# Nanobody substitutions against single-stranded DNA-binding protein

A tryptophan on a helix is the landmark of this site on single-stranded DNA-binding protein. Much of the remaining surface comes from β-strands, which present leucine, isoleucine and tyrosine side chains along with backbone groups available for hydrogen bonding. All structures and binding effects here come from computation, with no experimental measurement.

Target sequence: MRTVNRHTLLGHVGNIIPLKNALKVNVATNREWQADGERKSATDWVQVTVLDKNQAKWIEENVGQGDLVYVEARISNSSYEKDGEQVYATDVIAQLFNLISKSRAHSQA

Starting nanobody (VHH) sequence: QLQLVESGGGLVQAGGSMRLSCAASRNTLRDWTGWHRQAPGKQRELVAKIFADYVEYADSVKGRFTISRDNTKNTVYLQMNSLKVEDTAVYYCAAFDGMQMETYWGQGTQVTVSS

Predicted starting complex, target first:
């Protein structure tokens, strides 16, 4: 039986943080709902971890802050040691990463 | 390897309409898929692209061209209306694979708009 572990995002890139063995890409998404007769909204941030070196290089060369991206990822728990203590994290690990739209070129002028 | 085959090109008078088709060798639901064109002496430029419900058009074709997809046939279409002589170009189907970070291209189909 095939199993499924899939997280999907369409959102705007925040910061991109290169690490030794990974690239971290923060992605913002918006949601709206109704509460007490009022339209509410919020922004959810998801840190996407890029482990594939070819993919990371492509993203560093082609993707910038504000760009709209589509990501399919898997969610995985991990742990690591920091300052003598175990740190537990939930990682959103990229599998597919598509640049949908560049932020406006005029924004750098 | 993803293979893309364009069809539907040819000669058409200005003001006319034409529909291009791009058949893919696998489904492209998870790929950016679209159309580029290259006029003589010019660089290849994006015309239109589609991913899921997201579409994007070059400014020069907005309101005249429509991209669409039939997922049951692994086919992407470009409906071109109100054609102008400056739309004359070779039109290429392309798909971007966001896992491999590669763009796959068709062989191109010639569109010629006569006055």
């Amino acid at each position: 039986m095939r199993t499924v572990n899939r997280h999907t995002l369409l959102g705007h890139v925040g910061n991109i943080i290169p690490l030794k063995n990974a690239l971290k890409v923060n992605v913002a998404t918006n949601r709206e709902w109704q509460a007490d007769g009022e339209r509410k909204s919020a922004t959810d941030w998801v840190q996407v971890t890029v482990l594939d070196k070819n993919q990371a290089k492509w993203i560093e060369e082609n993707v910038g802050q504000g760009d709209l991206v589509y990501v399919e990822a898997r969610i995985s728990n991990s742990s690591y040691e920091k300052d003598g203590e175990q740190v537990y994290a939930t990682d959103v690990i990229a599998q597919l990463f598509n640049l949908i739209s560049k932020s406006r070129a005029h924004s750098q002028a | 390897q993803l293979q893309l085959v364009e069809s539907g090109g040819g000669l058409v008078q200005a003001g006319g309409s034409m529909r291009l088709s791009c058949a893919a060798s696998r489904n492209t639901l998870r790929d950016w898929t679209g159309w580029h064109r290259q006029a003589p002496g010019k660089q290849r430029e994006l015309v239109a692209k589609i991913f899921a419900d997201y579409v994007e058009y070059a400014d020069s074709v907005k309101g005249r061209f429509t991209i669409s997809r039939d997922n049951t046939k692994n086919t992407v279409y470009l409906q071109m209306n109100s054609l102008k002589v400056e739309d004359t170009a070779v039109y290429y189907c392309a798909a971007f694979d966001g896992m491999q970070m590669e763009t796959y291209w068709g062989q191109g189909t010639q569109v010629t708009v006569s006055s």

Numbering runs sequentially along each chain and follows no antibody scheme. Each mutant is compared with the parent sequence, meaning the best design up to that point.

In the starting model, the binder's CDR1 reaches target Glu72, Leu96 and the stretch from Asn98 to Ile100. CDR2 covers target Leu68, Tyr70 and Ile100. CDR3 bridges the strand around target Phe97 and the helix carrying Asn54, Gln55 and Trp58.

## CDR3 and CDR2 along the target strands

With p.Met99Arg in CDR3, computed binding goes up. Methionine and arginine both lie against target Leu96, while binder Arg30 loses its contact with that leucine. Arginine's long hydrocarbon stem can plausibly stand in for methionine while leaving a charged tip in water. No salt bridge appears, however, and the contacts do not explain the gain. This mutant becomes the parent sequence.

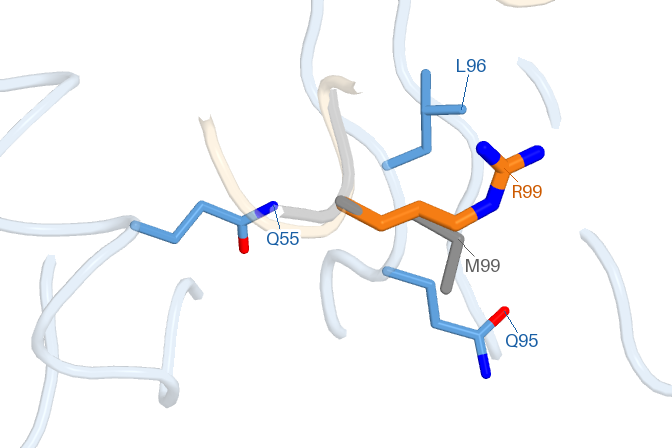
The p.Met99Arg site, with the old side chain in gray, the new one in orange, and target Gln55, Gln95 and Leu96 in blue. Dashes in these pictures mark polar contacts in a single prediction; the text counts only contacts that most of the models share.

The CDR2 substitution p.Tyr54Phe is predicted to be beneficial and is carried forward. Tyrosine rests on target Leu10, Leu68 and Ile100. Phenylalanine keeps Leu10 and Ile100, and binder Phe51 gains a contact with target Asn98. Removing the hydroxyl while preserving the ring may suit this nonpolar patch, at least as the loop sits in this parent sequence.

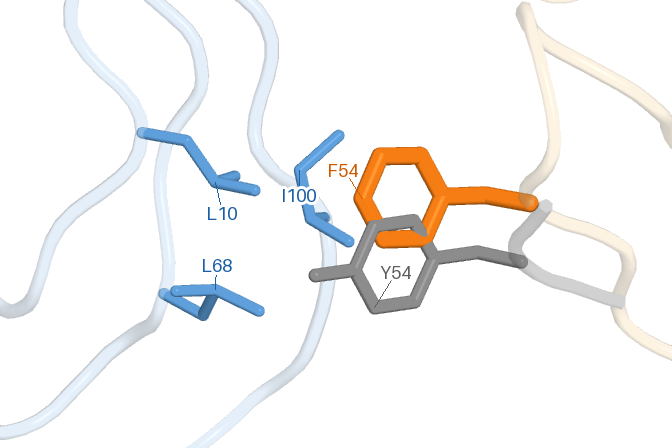
Substitution p.Tyr54Phe beside target Leu10, Leu68 and Ile100.

Computed binding goes down sharply with p.Gly98Glu, which is not kept. In the parent sequence, the backbone of this CDR3 glycine hydrogen-bonds to target Gln55 and to the backbone of target Phe97. The mutant cannot be placed reliably on the target, so its contacts are unknown. Backbone pairing brings the chains very close, probably leaving too little room for a glutamate side chain.

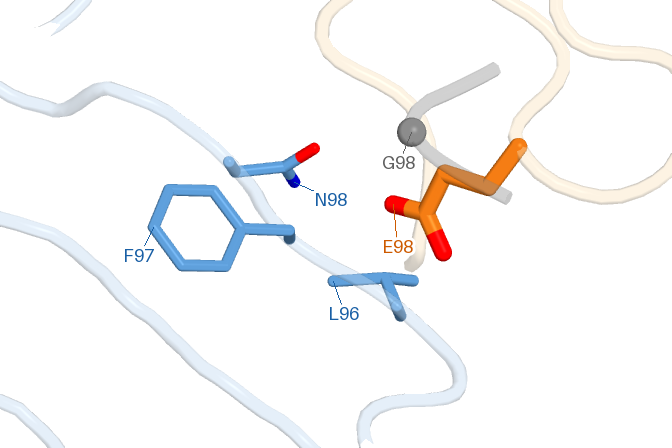
The p.Gly98Glu mutant laid onto the parent's pose, with target Leu96, Phe97 and Asn98.

## CDR2 on the hydrophobic patch

The p.Phe51Asn mutant scores far below the parent sequence. Binder Phe51 lies across target Tyr70, Asn98 and Ile100, whereas the asparagine version yields no dependable model of the complex. A small polar amide is likely a poor substitute for a ring that covers aromatic and aliphatic surface. Phe51 stays.

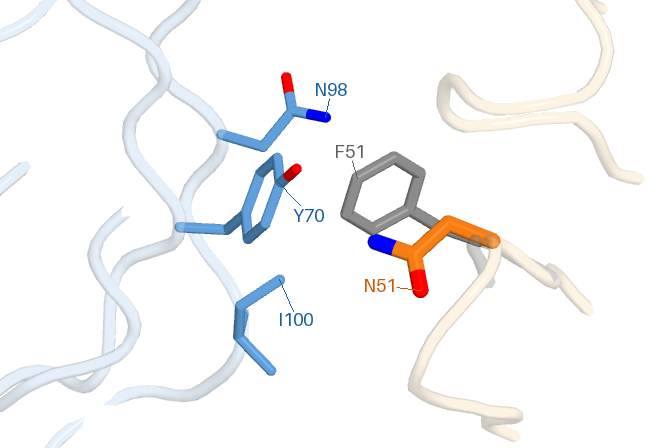
Target Tyr70, Asn98 and Ile100 around p.Phe51Asn, with the mutant superposed on the parent's pose.

For p.Phe54Leu, the predicted effect is deleterious, and phenylalanine is retained. The ring sits against target Leu10 and Ile100, which leucine only grazes. Elsewhere, target Asn98 loses binder Phe51 but gains a contact with binder Phe96 and a hydrogen bond to the Gly98 backbone, and binder Met101 leaves target Phe97. Hydrophobicity alone seems insufficient at position 54, where the reach and breadth of a ring may matter.

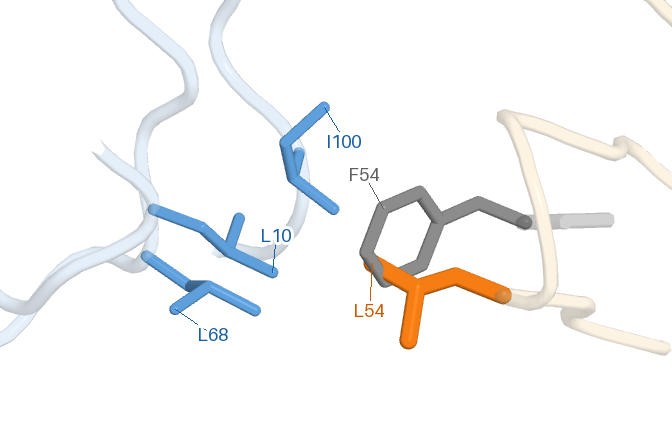
A view of p.Phe54Leu with target Leu10, Leu68 and Ile100.

## The CDR1 contacts

Introducing p.Trp32Val sends computed binding up, and valine joins the parent sequence. Tryptophan contacts target Ile100 and hydrogen-bonds to the backbone of target Leu99, while valine touches target Asn98 instead. Binder Lys49 now hydrogen-bonds to the backbone of target Ile100, and binder Phe54 trades target Leu10 for Leu68 and Ser101. Binder Phe51 and Met101 lose their contacts with target Asn98 and Phe97, respectively. The smaller residue may let CDR2 settle more favorably along the strand, outweighing what the tryptophan provides directly.

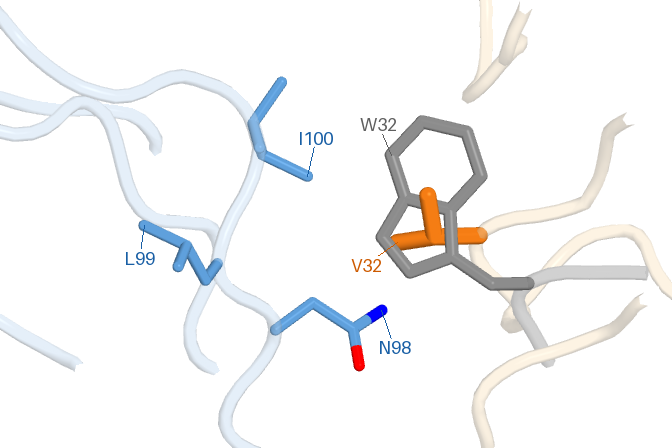
Substitution p.Trp32Val next to target Asn98, Leu99 and Ile100.

The exchange p.Arg30Lys is predicted to be neutral, so Arg30 remains. Either residue forms a salt bridge with target Glu72, touches target Leu96 and uses its backbone to hydrogen-bond to target Asn98. Both also lie near the like-charged target Arg6. Lysine adds close contact with Glu72, while binder Lys62 comes near another positive charge, target Arg104. Preserving the charge and the main interactions probably accounts for the even result.

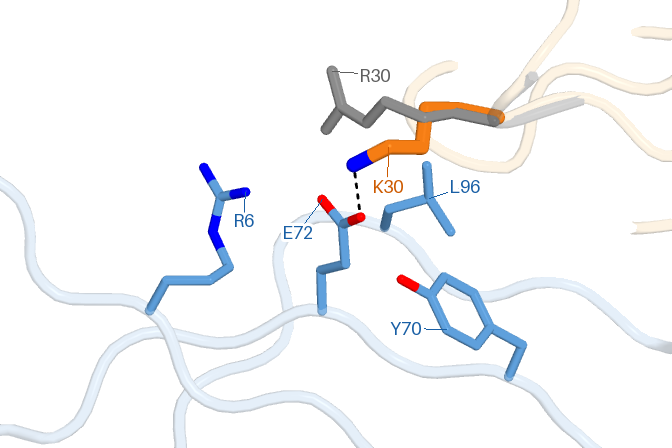
The p.Arg30Lys site among target Arg6, Tyr70, Glu72 and Leu96.

## Around target Ile100

With p.Phe51Leu, the mutant scores below the parent sequence and is set aside. Leucine contacts target Tyr70 and Ile100 just as phenylalanine does, so the identity of the partners does not explain the drop. A flat aromatic ring may cover these residues more fully than a smaller, branched side chain.

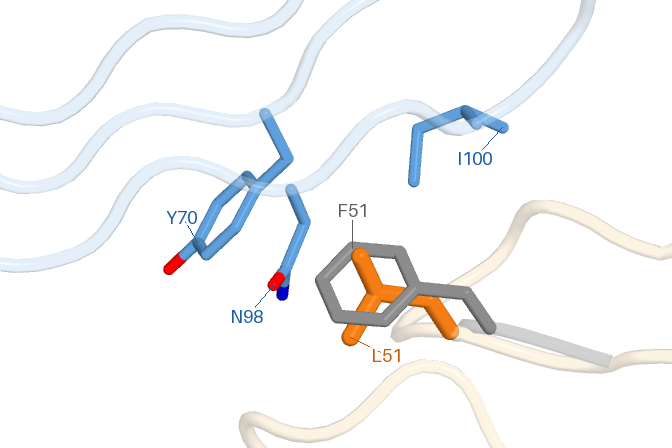
Substitution p.Phe51Leu facing target Tyr70, Asn98 and Ile100.

The CDR2 substitution p.Lys49Arg is predicted to be strongly deleterious. Arginine keeps lysine's hydrogen bond to the backbone of target Ile100 and also presses against that residue. Binder Phe54, however, leaves target Leu68 and Ile100 for Leu10, and binder Arg30 loses its backbone hydrogen bond to target Asn98. New contacts from binder Ala52 to target Tyr70 and from binder Phe96 to target Asn98 apparently do not compensate. The larger guanidinium group seems to displace its neighbors despite carrying the same charge, and Lys49 stays.

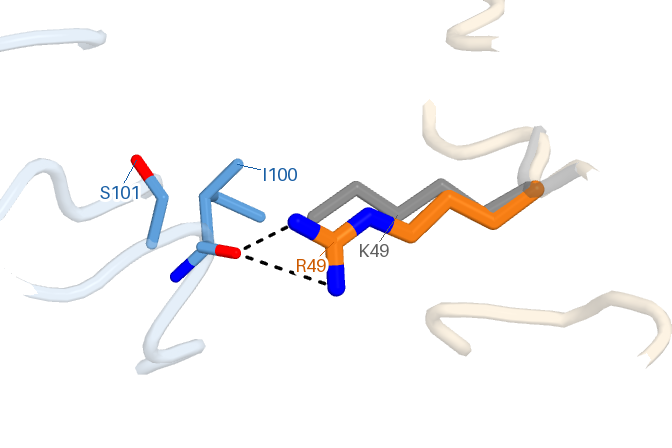
Substitution p.Lys49Arg near target Ile100 and Ser101, with the parent binder laid onto the mutant's pose.

Computed binding goes far down with p.Phe51Val, leaving the parent sequence unchanged. Valine still meets target Ile100 but no longer reaches Tyr70. Binder Arg30 also loses target Leu96, and binder Phe54 loses target Ser101. Together with the leucine and asparagine mutants, this suggests that position 51 needs a nonpolar side chain large enough to span Tyr70 and Ile100.

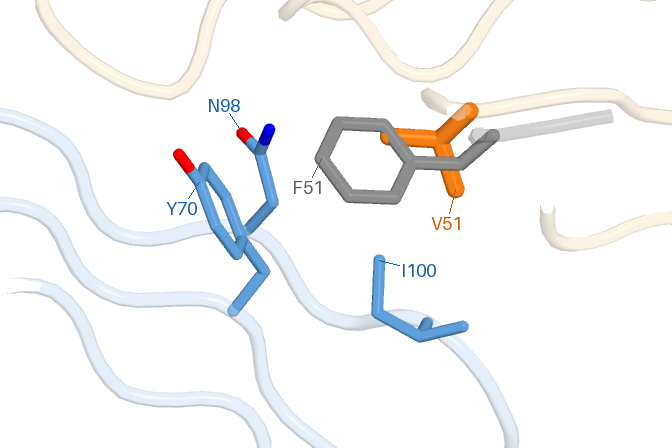
The p.Phe51Val site with target Tyr70, Asn98 and Ile100.

In CDR1, p.Val32Tyr scores far below the parent sequence and is discarded. Tyrosine gives up valine's contact with target Asn98, lies on Leu99 and Ile100, and hydrogen-bonds to the Ile100 backbone. Binder Lys49 loses its own bond to that backbone. Binder Arg30 shifts its packing from target Leu96 to Glu72, and binder Phe54 trades target Ser101 for Leu10. As with tryptophan, a bulky ring here may make its own contacts at the expense of the surrounding fit.

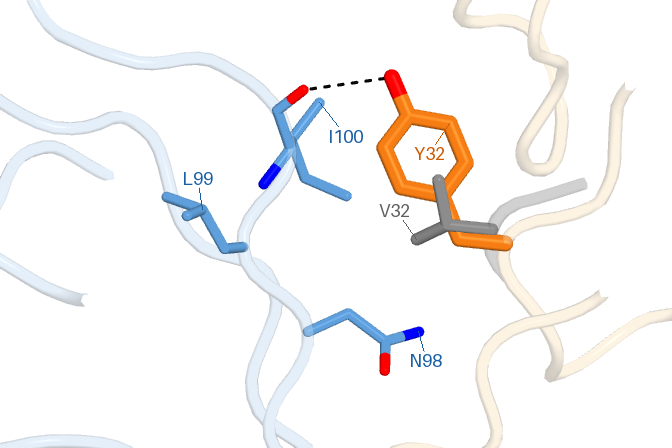
Target Asn98, Leu99 and Ile100 alongside p.Val32Tyr.

## The target helix and the interface margins

The CDR3 substitution p.Met101Asn brings computed binding down and is not adopted. Both side chains contact target Gln55 and Trp58, but the mutant lacks the hydrogen bond between the backbone of binder Gln100 and target Asn54. Flexible, nonpolar methionine probably fits the tryptophan ring better than a short amide does, and may help hold the loop against the helix.

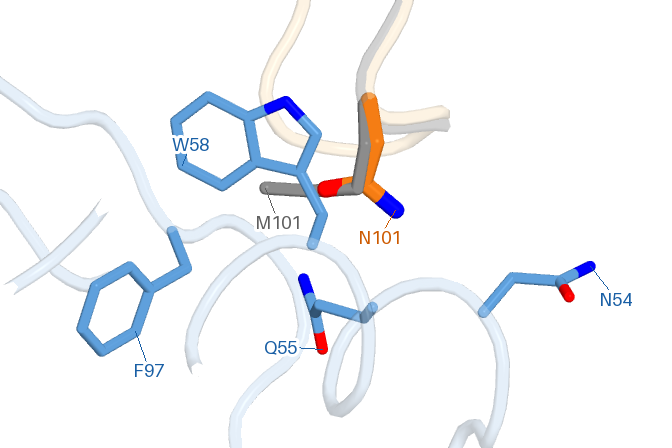
Substitution p.Met101Asn with target Asn54, Gln55, Trp58 and Phe97.

The p.Val55Ile mutant scores about level with the parent sequence, which keeps valine. Neither residue at this CDR2 position makes lasting contact with the target, so the extra carbon presumably has little influence on the interface.

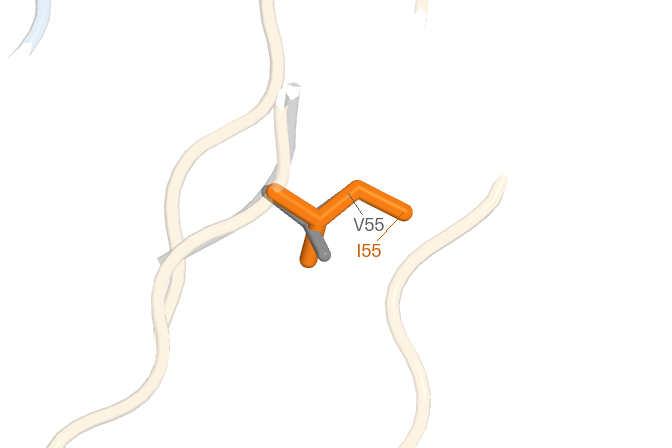
The p.Val55Ile site, with no target residue near enough to be drawn.

In CDR3, p.Arg99Glu is predicted to be deleterious, and arginine stays. Glutamate preserves the contact with target Leu96, but the backbone of binder Gln100 loses its hydrogen bond to target Asn54, and binder Phe54 exchanges target Ser101 for Leu10. A negative charge may suit this location less well, although no specific charged partner on the target accounts for that preference.

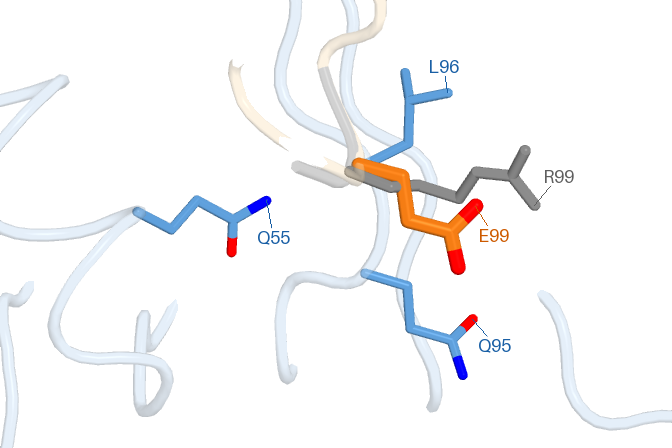
Substitution p.Arg99Glu beside target Gln55, Gln95 and Leu96.

## The strand from target Gln95 to Ser101

Computed binding is essentially unchanged by p.Phe54Tyr, so the parent sequence keeps phenylalanine. Both rings contact target Leu68, Ile100 and Ser101, and tyrosine adds a hydrogen bond to Ser101. The earlier comparison, which favors phenylalanine, has tryptophan at binder position 32. With valine there, the ring has different neighbors, and a polar partner may offset the cost of bringing a hydroxyl into the interface.

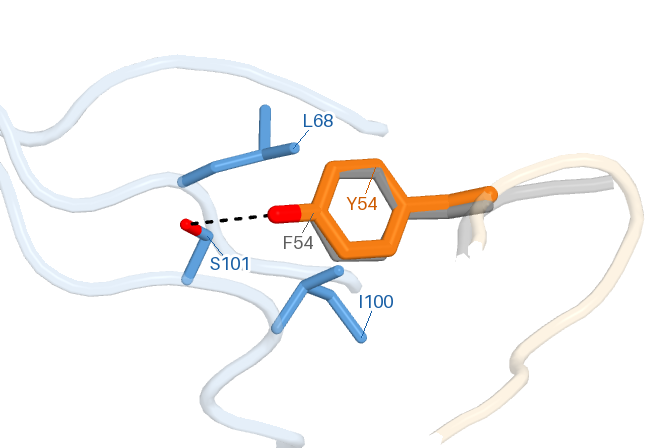
A view of p.Phe54Tyr with target Leu68, Ile100 and Ser101.

The p.Gly98Ile mutant scores far below the parent sequence and is dropped. Glycine's backbone hydrogen-bonds to target Gln55 and Asn98 and pairs with the backbone of Phe97, while the isoleucine version has no trustworthy placement. Since charged and hydrophobic replacements fare alike, the likely constraint is space or a backbone conformation that favors glycine.

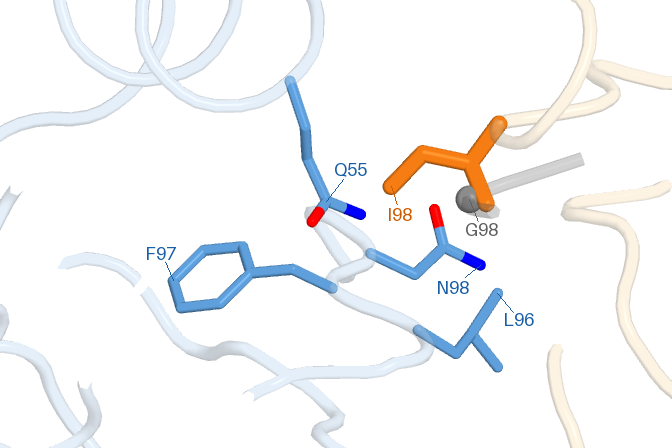
The p.Gly98Ile mutant overlaid on the parent's pose, with target Gln55, Leu96, Phe97 and Asn98.

With p.Arg99Asp, computed binding goes down, and Arg99 is retained. Arginine rests on target Leu96, whereas aspartate only brushes Gln55, Gln95 and Leu96. Its shortness may weaken the packing, but glutamate keeps the Leu96 contact and also scores below arginine, so charge may contribute too.

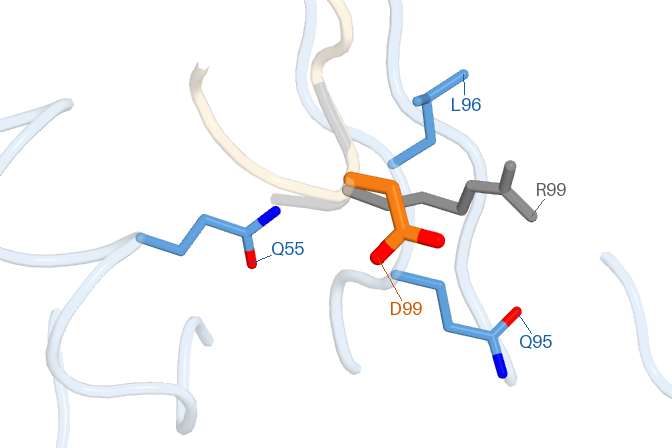
Target Gln55, Gln95 and Leu96 around p.Arg99Asp.

## The whole interface

The best design of the series combines p.Trp32Val, p.Tyr54Phe and p.Met99Arg. It scores far above the starting nanobody, and its interface is predicted with confidence.

Final sequence: QLQLVESGGGLVQAGGSMRLSCAASRNTLRDVTGWHRQAPGKQRELVAKIFADFVEYADSVKGRFTISRDNTKNTVYLQMNSLKVEDTAVYYCAAFDGRQMETYWGQGTQVTVSS

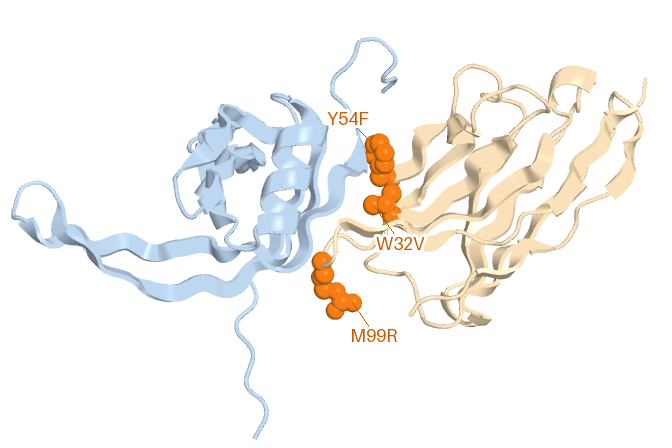
The whole final complex, with the target in pale blue, the binder in pale orange, and side chains that differ from the start as orange spheres.

## What the target wants from a binder

The predictions favor aromatic cover over target Leu68, Tyr70 and Ile100. Phenylalanine is the preferred residue among those tried at binder position 51, and position 54 takes phenylalanine or, alongside Val32, tyrosine. A compact valine at 32 and lysine at 49 suit the neighboring strand, where the lysine hydrogen-bonds to the backbone of target Ile100. At binder position 30, either arginine or lysine supplies the salt bridge to target Glu72.

In CDR3, the models favor Gly98 for backbone pairing with target Phe97, Arg99 against target Leu96, and Met101 against target Gln55 and Trp58. Binder Phe96 also touches Trp58, and binder Glu56 in CDR2 hydrogen-bonds to target Ser101, but no mutant tests their contributions.

The predictions argue most strongly against a side chain at binder position 98, a short or polar residue at 51, arginine at 49 and tyrosine at 32. They also disfavor tryptophan at 32, leucine at 51 or 54, an acidic residue at 99 and asparagine at 101. Overall, they favor a binder that covers the hydrophobic patch with rings while leaving room to approach the target's backbone closely.